A phenylalanine sits in a loop beside a proline on a BRCT domain-containing protein from Streptococcus iniae, with charged and aromatic helix residues nearby. That surface is our target, and our binder is a nanobody. Everything said here about structures and binding comes from computational prediction, not measurement.

The target sequence: MDFQGKVVAITGSLKPFERNDAIDFIQKKGAIYQNYVSSQTDVLIIGHKQLSLFEADYFSKKYEKAKMLQSSGQKITFINEEDFFNFIQGSL

The starting nanobody: QVQLQESGGGLVQAGGSLRLSCAASGSTSRFPLMGWYRQAPGKQRELVAHSAVDDIIRYADSVKGRFTISRDNAKNTVYLQMNSLKPEDTAVYYCNAYSVSGSGRALEYWGQGTQVTVSS

Predicted complex (target, then binder):
């Protein structure tokens, strides 16, 4: 995975990494972080789902928007939690 | 089987310094996240510091400016330099680390802890 110049959003939890740890990591790899999905989004990182009502709604909104944009022709790469953790470990 | 072994604890007077070490053994796993937690009697375990990949470091507010975390990835070892120690730093200090399995799952490890006692 190459984050250089990519606009990246994150949804869900990436514990044990704190959200800011993950943001710092991808920014050191040249990413532009946004806390929302937009017409500029290139990558959505999908952490594990949490079942609280508030968190489930937030997760669903980002994911659904990214799916909608992708089906409309926007090139969005979806990265699941497992692939992201493997990428972090491989960067060592 | 990964094992974490802490060392460097002990008794020290207020204002003194200690250096904790934690070495991971029994595996050649890489550890994208290593850190230190502490637990004082009657309190919950709290984060002191952690070191993630690419020198991403976090400290608890109570130790900023006094404690420094560092790591040696070649030895799978994390260090905590504790300066200007206060009696409120008295606790058992636990090493914590995470590795990533082949399937991409985070695997959690804890050491047995090392006692740090700061006398006035």
């Amino acid at each position: 995975m190459d984050f250089q110049g990519k606009v990246v959003a994150i949804t869900g939890s990436l514990k044990p990494f704190e959200r800011n740890d993950a943001i710092d990591f991808i920014q050191k790899k040249g990413a532009i972080y946004q806390n929302y999905v937009s017409s500029q989004t290139d990558v959505l990182i999908i952490g594990h789902k949490q079942l609280s009502l508030f968190e489930a709604d937030y997760f669903s909104k980002k994911y659904e928007k990214a799916k909608m944009l992708q089906s409309s022709g926007q090139k969005i790469t979806f990265i699941n939690e497992e692939d992201f953790f493997n990428f972090i470990q491989g960067s060592l | 089987q990964v094992q974490l072994q802490e060392s460097g604890g002990g008794l020290v007077q207020a204002g003194g310094s200690l250096r904790l070490s934690c070495a991971a053994s029994g595996s050649t796993s890489r550890f994208p996240l290593m850190g230190w937690y502490r637990q004082a009697p009657g309190k919950q375990r709290e984060l002191v510091a952690h070191s993630a990949v690419d020198d991403i470091i976090r400290y608890a507010d109570s130790v900023k400016g006094r404690f420094t975390i560092s790591r040696d990835n070649a030895k799978n070892t994390v260090y905590l330099q504790m300066n200007s120690l206060k009696p409120e730093d008295t606790a058992v200090y636990y090493c914590n680390a995470y590795s990533v399995s082949g399937s991409g799952r985070a695997l959690e490890y804890w050491g047995q802890g090392t006692q740090v006692t700061v006398s006035s």

Numbering runs sequentially along each chain, without an antibody scheme. Substitutions are always in the nanobody, and each variant is made from, and compared with, the best design so far.

## Position 58

R58, in CDR2, forms salt bridges with the target's D21 and D24, rests against its N20 and hydrogen-bonds to that residue's backbone. Would you call R58->T better, worse or a tie?

Much worse, by prediction, and the variant finds no reliable binding position. Threonine is short and neutral, so it probably leaves both aspartates without a partner.

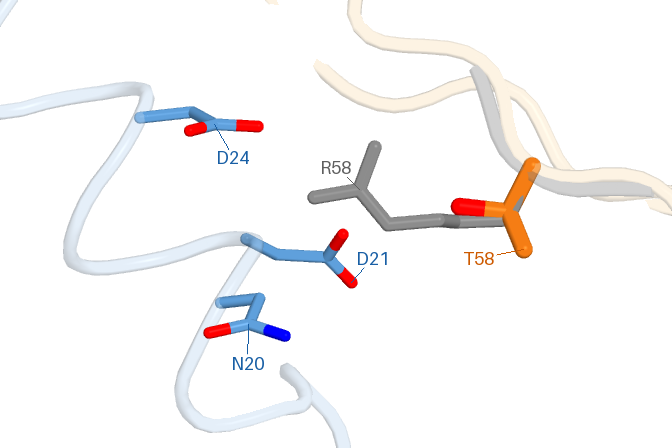
R58->T laid onto the earlier pose near N20, D21 and D24, with the old side chain gray, the new one orange and target residues blue. In every panel, a dashed line is a polar contact in that particular model; the discussion ignores those that don't recur across predictions.

## Position 54

D54, also in CDR2, lies against the target's F25, forms a salt bridge with K29 and hydrogen-bonds through its backbone to K28. Should D54->P enhance or reduce affinity?

It is expected to reduce it greatly, and the modelled complex is uncertain. Proline removes the charge and constrains the backbone, either of which could upset the contacts with the lysines.

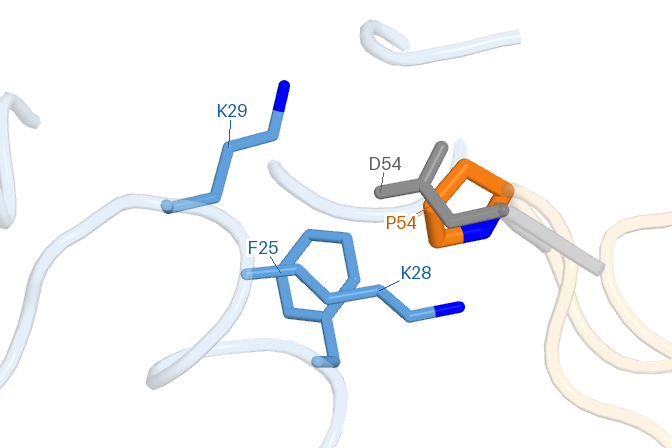
D54->P beside the target's F25, K28 and K29.

## Position 102

G102, in CDR3, only grazes the target's N86. Is binding lower or higher after G102->K?

Neither: predicted binding is essentially the same. Lysine also just grazes N86, while the nanobody's V100 loses its backbone hydrogen bond to the target's Q89. The new side chain seems to find little to engage, and we keep glycine.

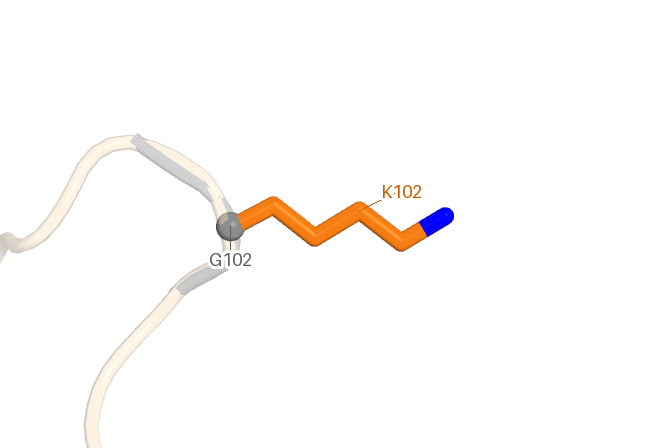
G102->K, with no target residue close enough to draw.

## Position 54 again

Return to D54, which meets the target's F25, K28 and K29. Is D54->W better, worse or a tie?

The prediction is worse, with no dependable placement on the target. Tryptophan might seem a match for F25, but it is bulky and cannot form a salt bridge, which probably matters more here.

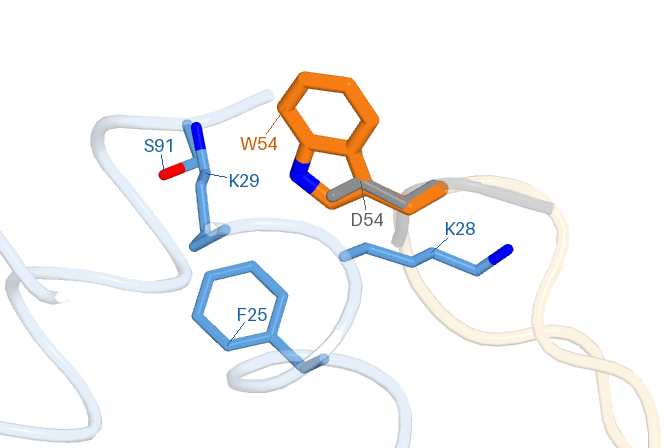
D54->W among the target's F25, K28, K29 and S91.

## Position 31

F31, in CDR1, only brushes the target's L92. Do you expect F31->E to enhance affinity or reduce it?

A large reduction is predicted, and the binding arrangement becomes unclear. So slight a contact does not explain this. Perhaps the ring supports the shape of CDR1.

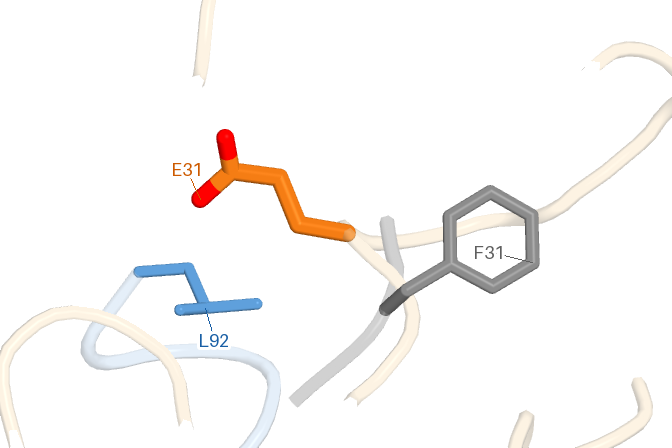
F31->E laid onto the earlier pose near the target's L92.

## Position 32

Next door, P32 nestles against the target's F17, I88 and L92. Does P32->E leave binding lower or higher?

Far lower, according to the model, which cannot settle on a complex. These neighbours are all hydrophobic, and burying a carboxylate among them is likely to be costly.

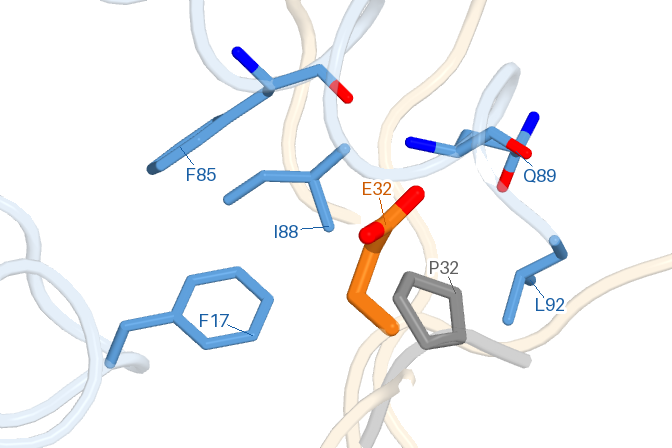
P32->E laid onto the earlier pose among the target's F17, F85, I88, Q89 and L92.

## Position 53

V53, in CDR2, fits against the target's F25, I88 and L92. How would you rate V53->A: better, worse or a tie?

Much worse in the prediction, with no trustworthy placement. Alanine stays nonpolar but lacks valine's branches, so it probably leaves a gap.

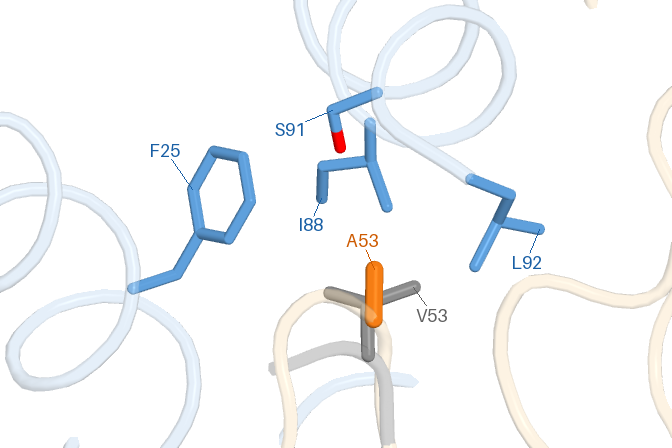
V53->A near the target's F25, I88, S91 and L92.

## Position 30

R30, in CDR1, leans on L92, the last residue of the target chain shown. Is R30->Y likely to enhance or reduce affinity?

It is expected to reduce it sharply, and where the nanobody sits becomes doubtful. A rigid ring may fit this spot less well than arginine's flexible chain, though one packing contact hardly explains the size of the loss.

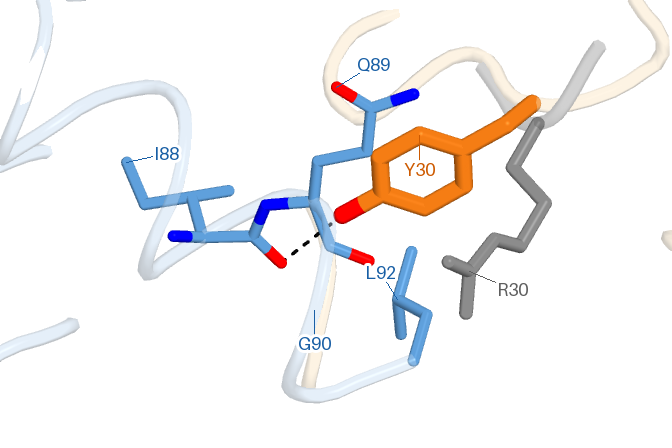
R30->Y beside the target's I88, Q89, G90 and L92.

## Another residue at 54

D54 still holds its place against the target's F25, K28 and K29. Is binding lower or higher after D54->E?

Predicted binding is higher, and E54 is carried forward. Glutamate keeps the F25 packing, the backbone hydrogen bond to K28 and the salt bridge with K29, so no new contact at this position explains the gain. Its extra methylene may let the charge reach K29 more comfortably, an interaction that neither proline nor tryptophan can offer.

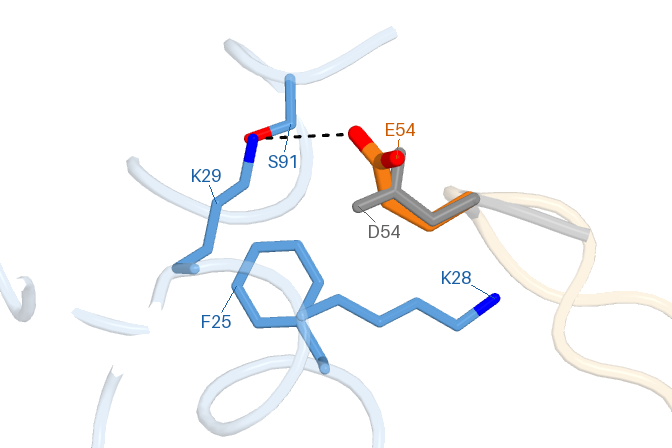
D54->E among the target's F25, K28, K29 and S91.

## Position 30 alongside E54

With E54 in place, R30 still rests on the target's L92. Is R30->Y now better, worse or a tie?

Again the prediction is much worse, without a convincing complex. The preference for arginine over tyrosine appears to hold with either acid at position 54.

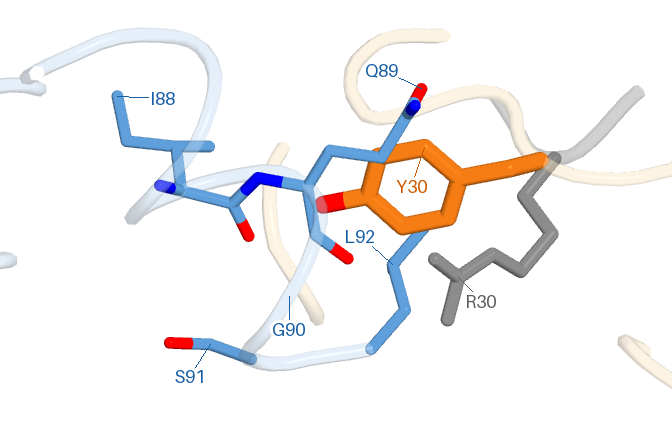
R30->Y laid onto the earlier pose near the target's I88, Q89, G90, S91 and L92.

## Position 33

L33, in CDR1, sits against the target's loop at P16 and F17. Would L33->F enhance affinity or reduce it?

A steep reduction is expected, and the model gives no firm placement. Both side chains are hydrophobic, so the likely trouble is shape: a broad, flat ring may not fit where leucine does.

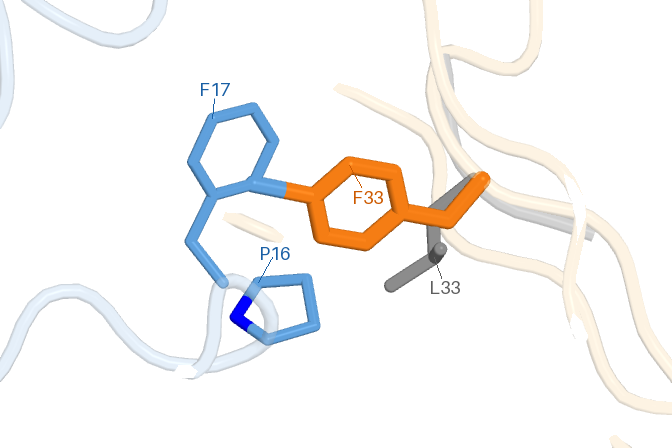
L33->F beside the target's P16 and F17.

## Position 104

G104, in CDR3, skims the target's E82, F85 and N86. Is binding lower or higher with G104->A?

It is computed to be far lower, with the nanobody's position uncertain. Those faint contacts do not account for it. The loop may need a backbone turn that glycine allows, or there may be no room for a methyl group.

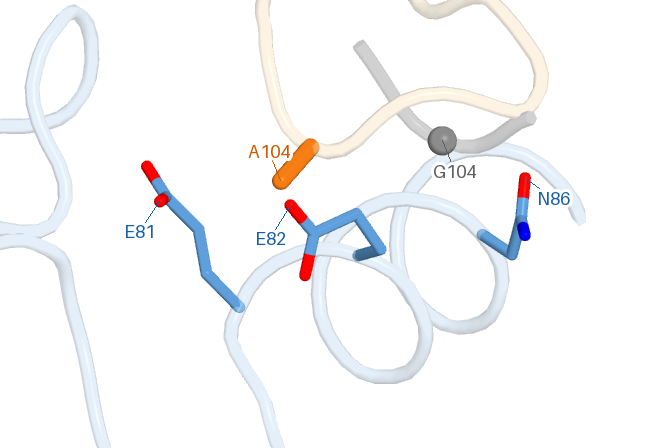
G104->A laid onto the earlier pose near the target's E81, E82 and N86.

## Position 32 again

In the best design so far, P32 contacts the target's F17 and L92. Where would you put P32->F: better, worse or a tie?

Much better, by prediction, and F32 is carried forward. The ring keeps both contacts and also reaches the target's P16, F85 and I88. Elsewhere, the nanobody's E54 now packs against K29, while its L33 loses contact with F17 and its A106 with P16 and F85. Phenylalanine probably fills a hydrophobic hollow that proline only partly occupies and that glutamate suits poorly.

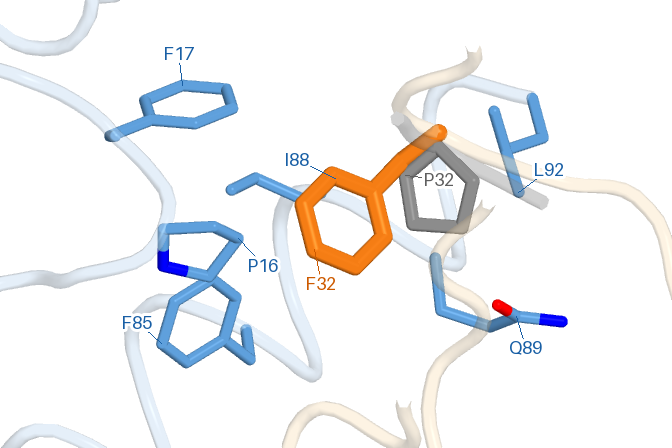
P32->F among the target's P16, F17, F85, I88, Q89 and L92.

## Position 100

V100, in CDR3, lies against the target's F85 and Q89. Should V100->N enhance or reduce affinity?

It is expected to reduce it greatly. Asparagine hydrogen-bonds to the target's N86 and the backbone of F85, touches Q89 and bonds to it through its own backbone, but no longer packs against F85. The new bonds probably cannot repay the lost nonpolar contact and the cost of stripping water from an amide.

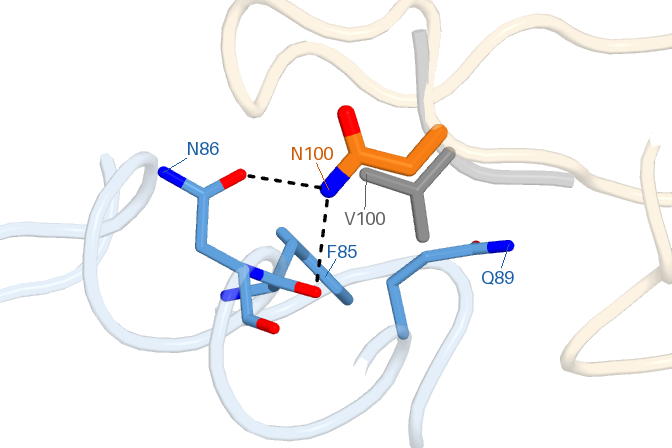
V100->N beside the target's F85, N86 and Q89.

## Position 33 again

With F32 beside it, L33 packs against just the target's P16. Is binding lower or higher after L33->T?

Much lower, the model predicts. Threonine loses P16 and only brushes F17, and the nanobody's A106 regains contact with P16 without rescuing the variant. Since the larger phenylalanine also fared poorly, this position seems to need leucine's size and nonpolar shape.

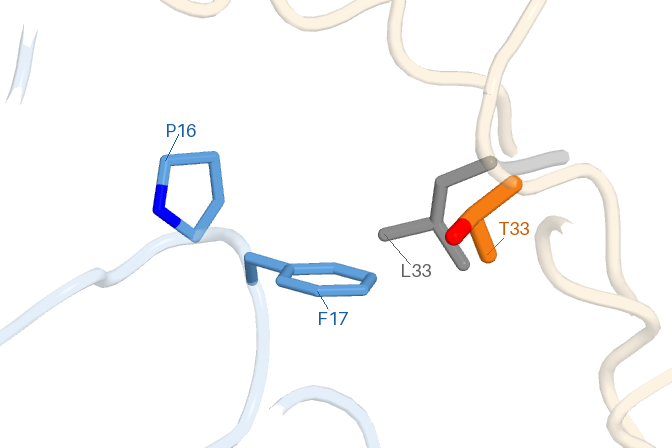
L33->T near the target's P16 and F17.

## Position 53 alongside F32

V53 now rests on the target's F25 and L92. With E54 and F32 present, is V53->A better, worse or a tie?

Once more it is predicted to be much worse. Alanine makes only glancing contact with the target's F25, I88 and L92. Other contacts shift: the nanobody's F32 reaches Q89 as V100 loses it, L33 regains F17, and D55 makes a backbone hydrogen bond to K28. Apparently none of this replaces valine's bulk.

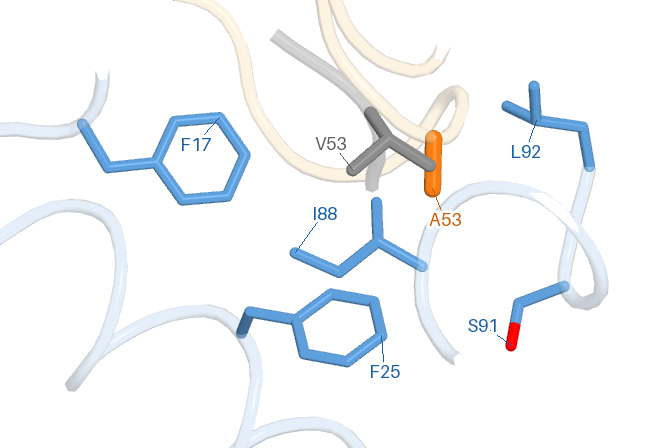
V53->A among the target's F17, F25, I88, S91 and L92.

## Another residue at 32

F32 is surrounded by the target's P16, F17, F85, I88 and L92. Do you expect F32->K to enhance affinity or reduce it?

A large reduction is predicted, and no reliable complex emerges. Lysine has a long carbon chain but ends in a charge. Together with the glutamate result, this suggests that the hollow disfavors charge of either sign.

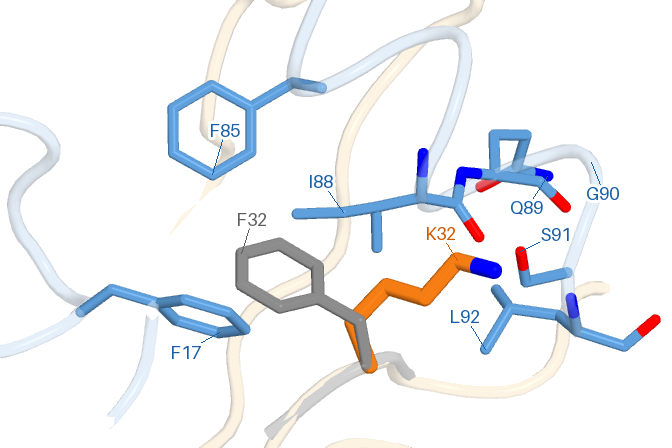
F32->K laid onto the earlier pose among the target's F17, F85, I88, Q89 and L92.

## What this target wants

The best design overall carries D54->E + P32->F. It is predicted to bind far better than the starting nanobody, with moderate confidence in the modelled interface.

The final sequence: QVQLQESGGGLVQAGGSLRLSCAASGSTSRFFLMGWYRQAPGKQRELVAHSAVEDIIRYADSVKGRFTISRDNAKNTVYLQMNSLKPEDTAVYYCNAYSVSGSGRALEYWGQGTQVTVSS

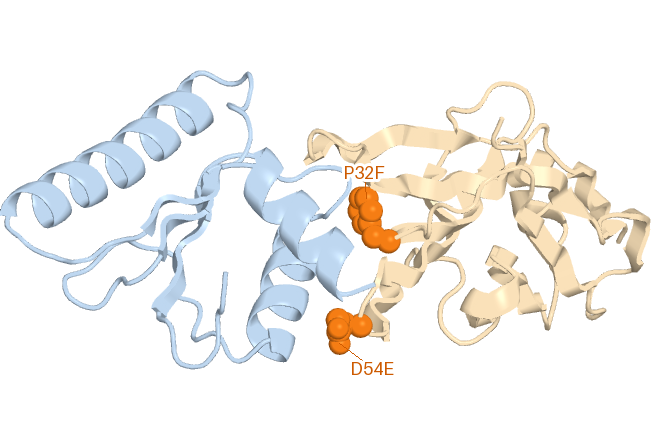
The final complex, with the target pale blue, the nanobody pale orange and the substituted side chains E54 and F32 as orange spheres.

The predictions favor a well-filled hydrophobic centre. The nanobody needs an aromatic ring at 32 among the target's P16, F17, F85, I88 and L92, supported by leucine at 33 against P16, valine at 53 against F25 and L92, and valine at 100 against F85 and Q89.

Around that centre, they favor complementary charges: glutamate at 54 for the target's K29, and arginine at 58 for its D21 and D24. The nanobody's H50, I56 and Y98 also contribute contacts, but their alternatives are untested.

The predictions argue against charge at 32, a smaller residue at 53, polar replacements at 33 or 100, a ring at 33, and loss of either charge at 54 or 58. They also favor keeping R30, F31 and G104, whose importance is greater than their modest contacts suggest.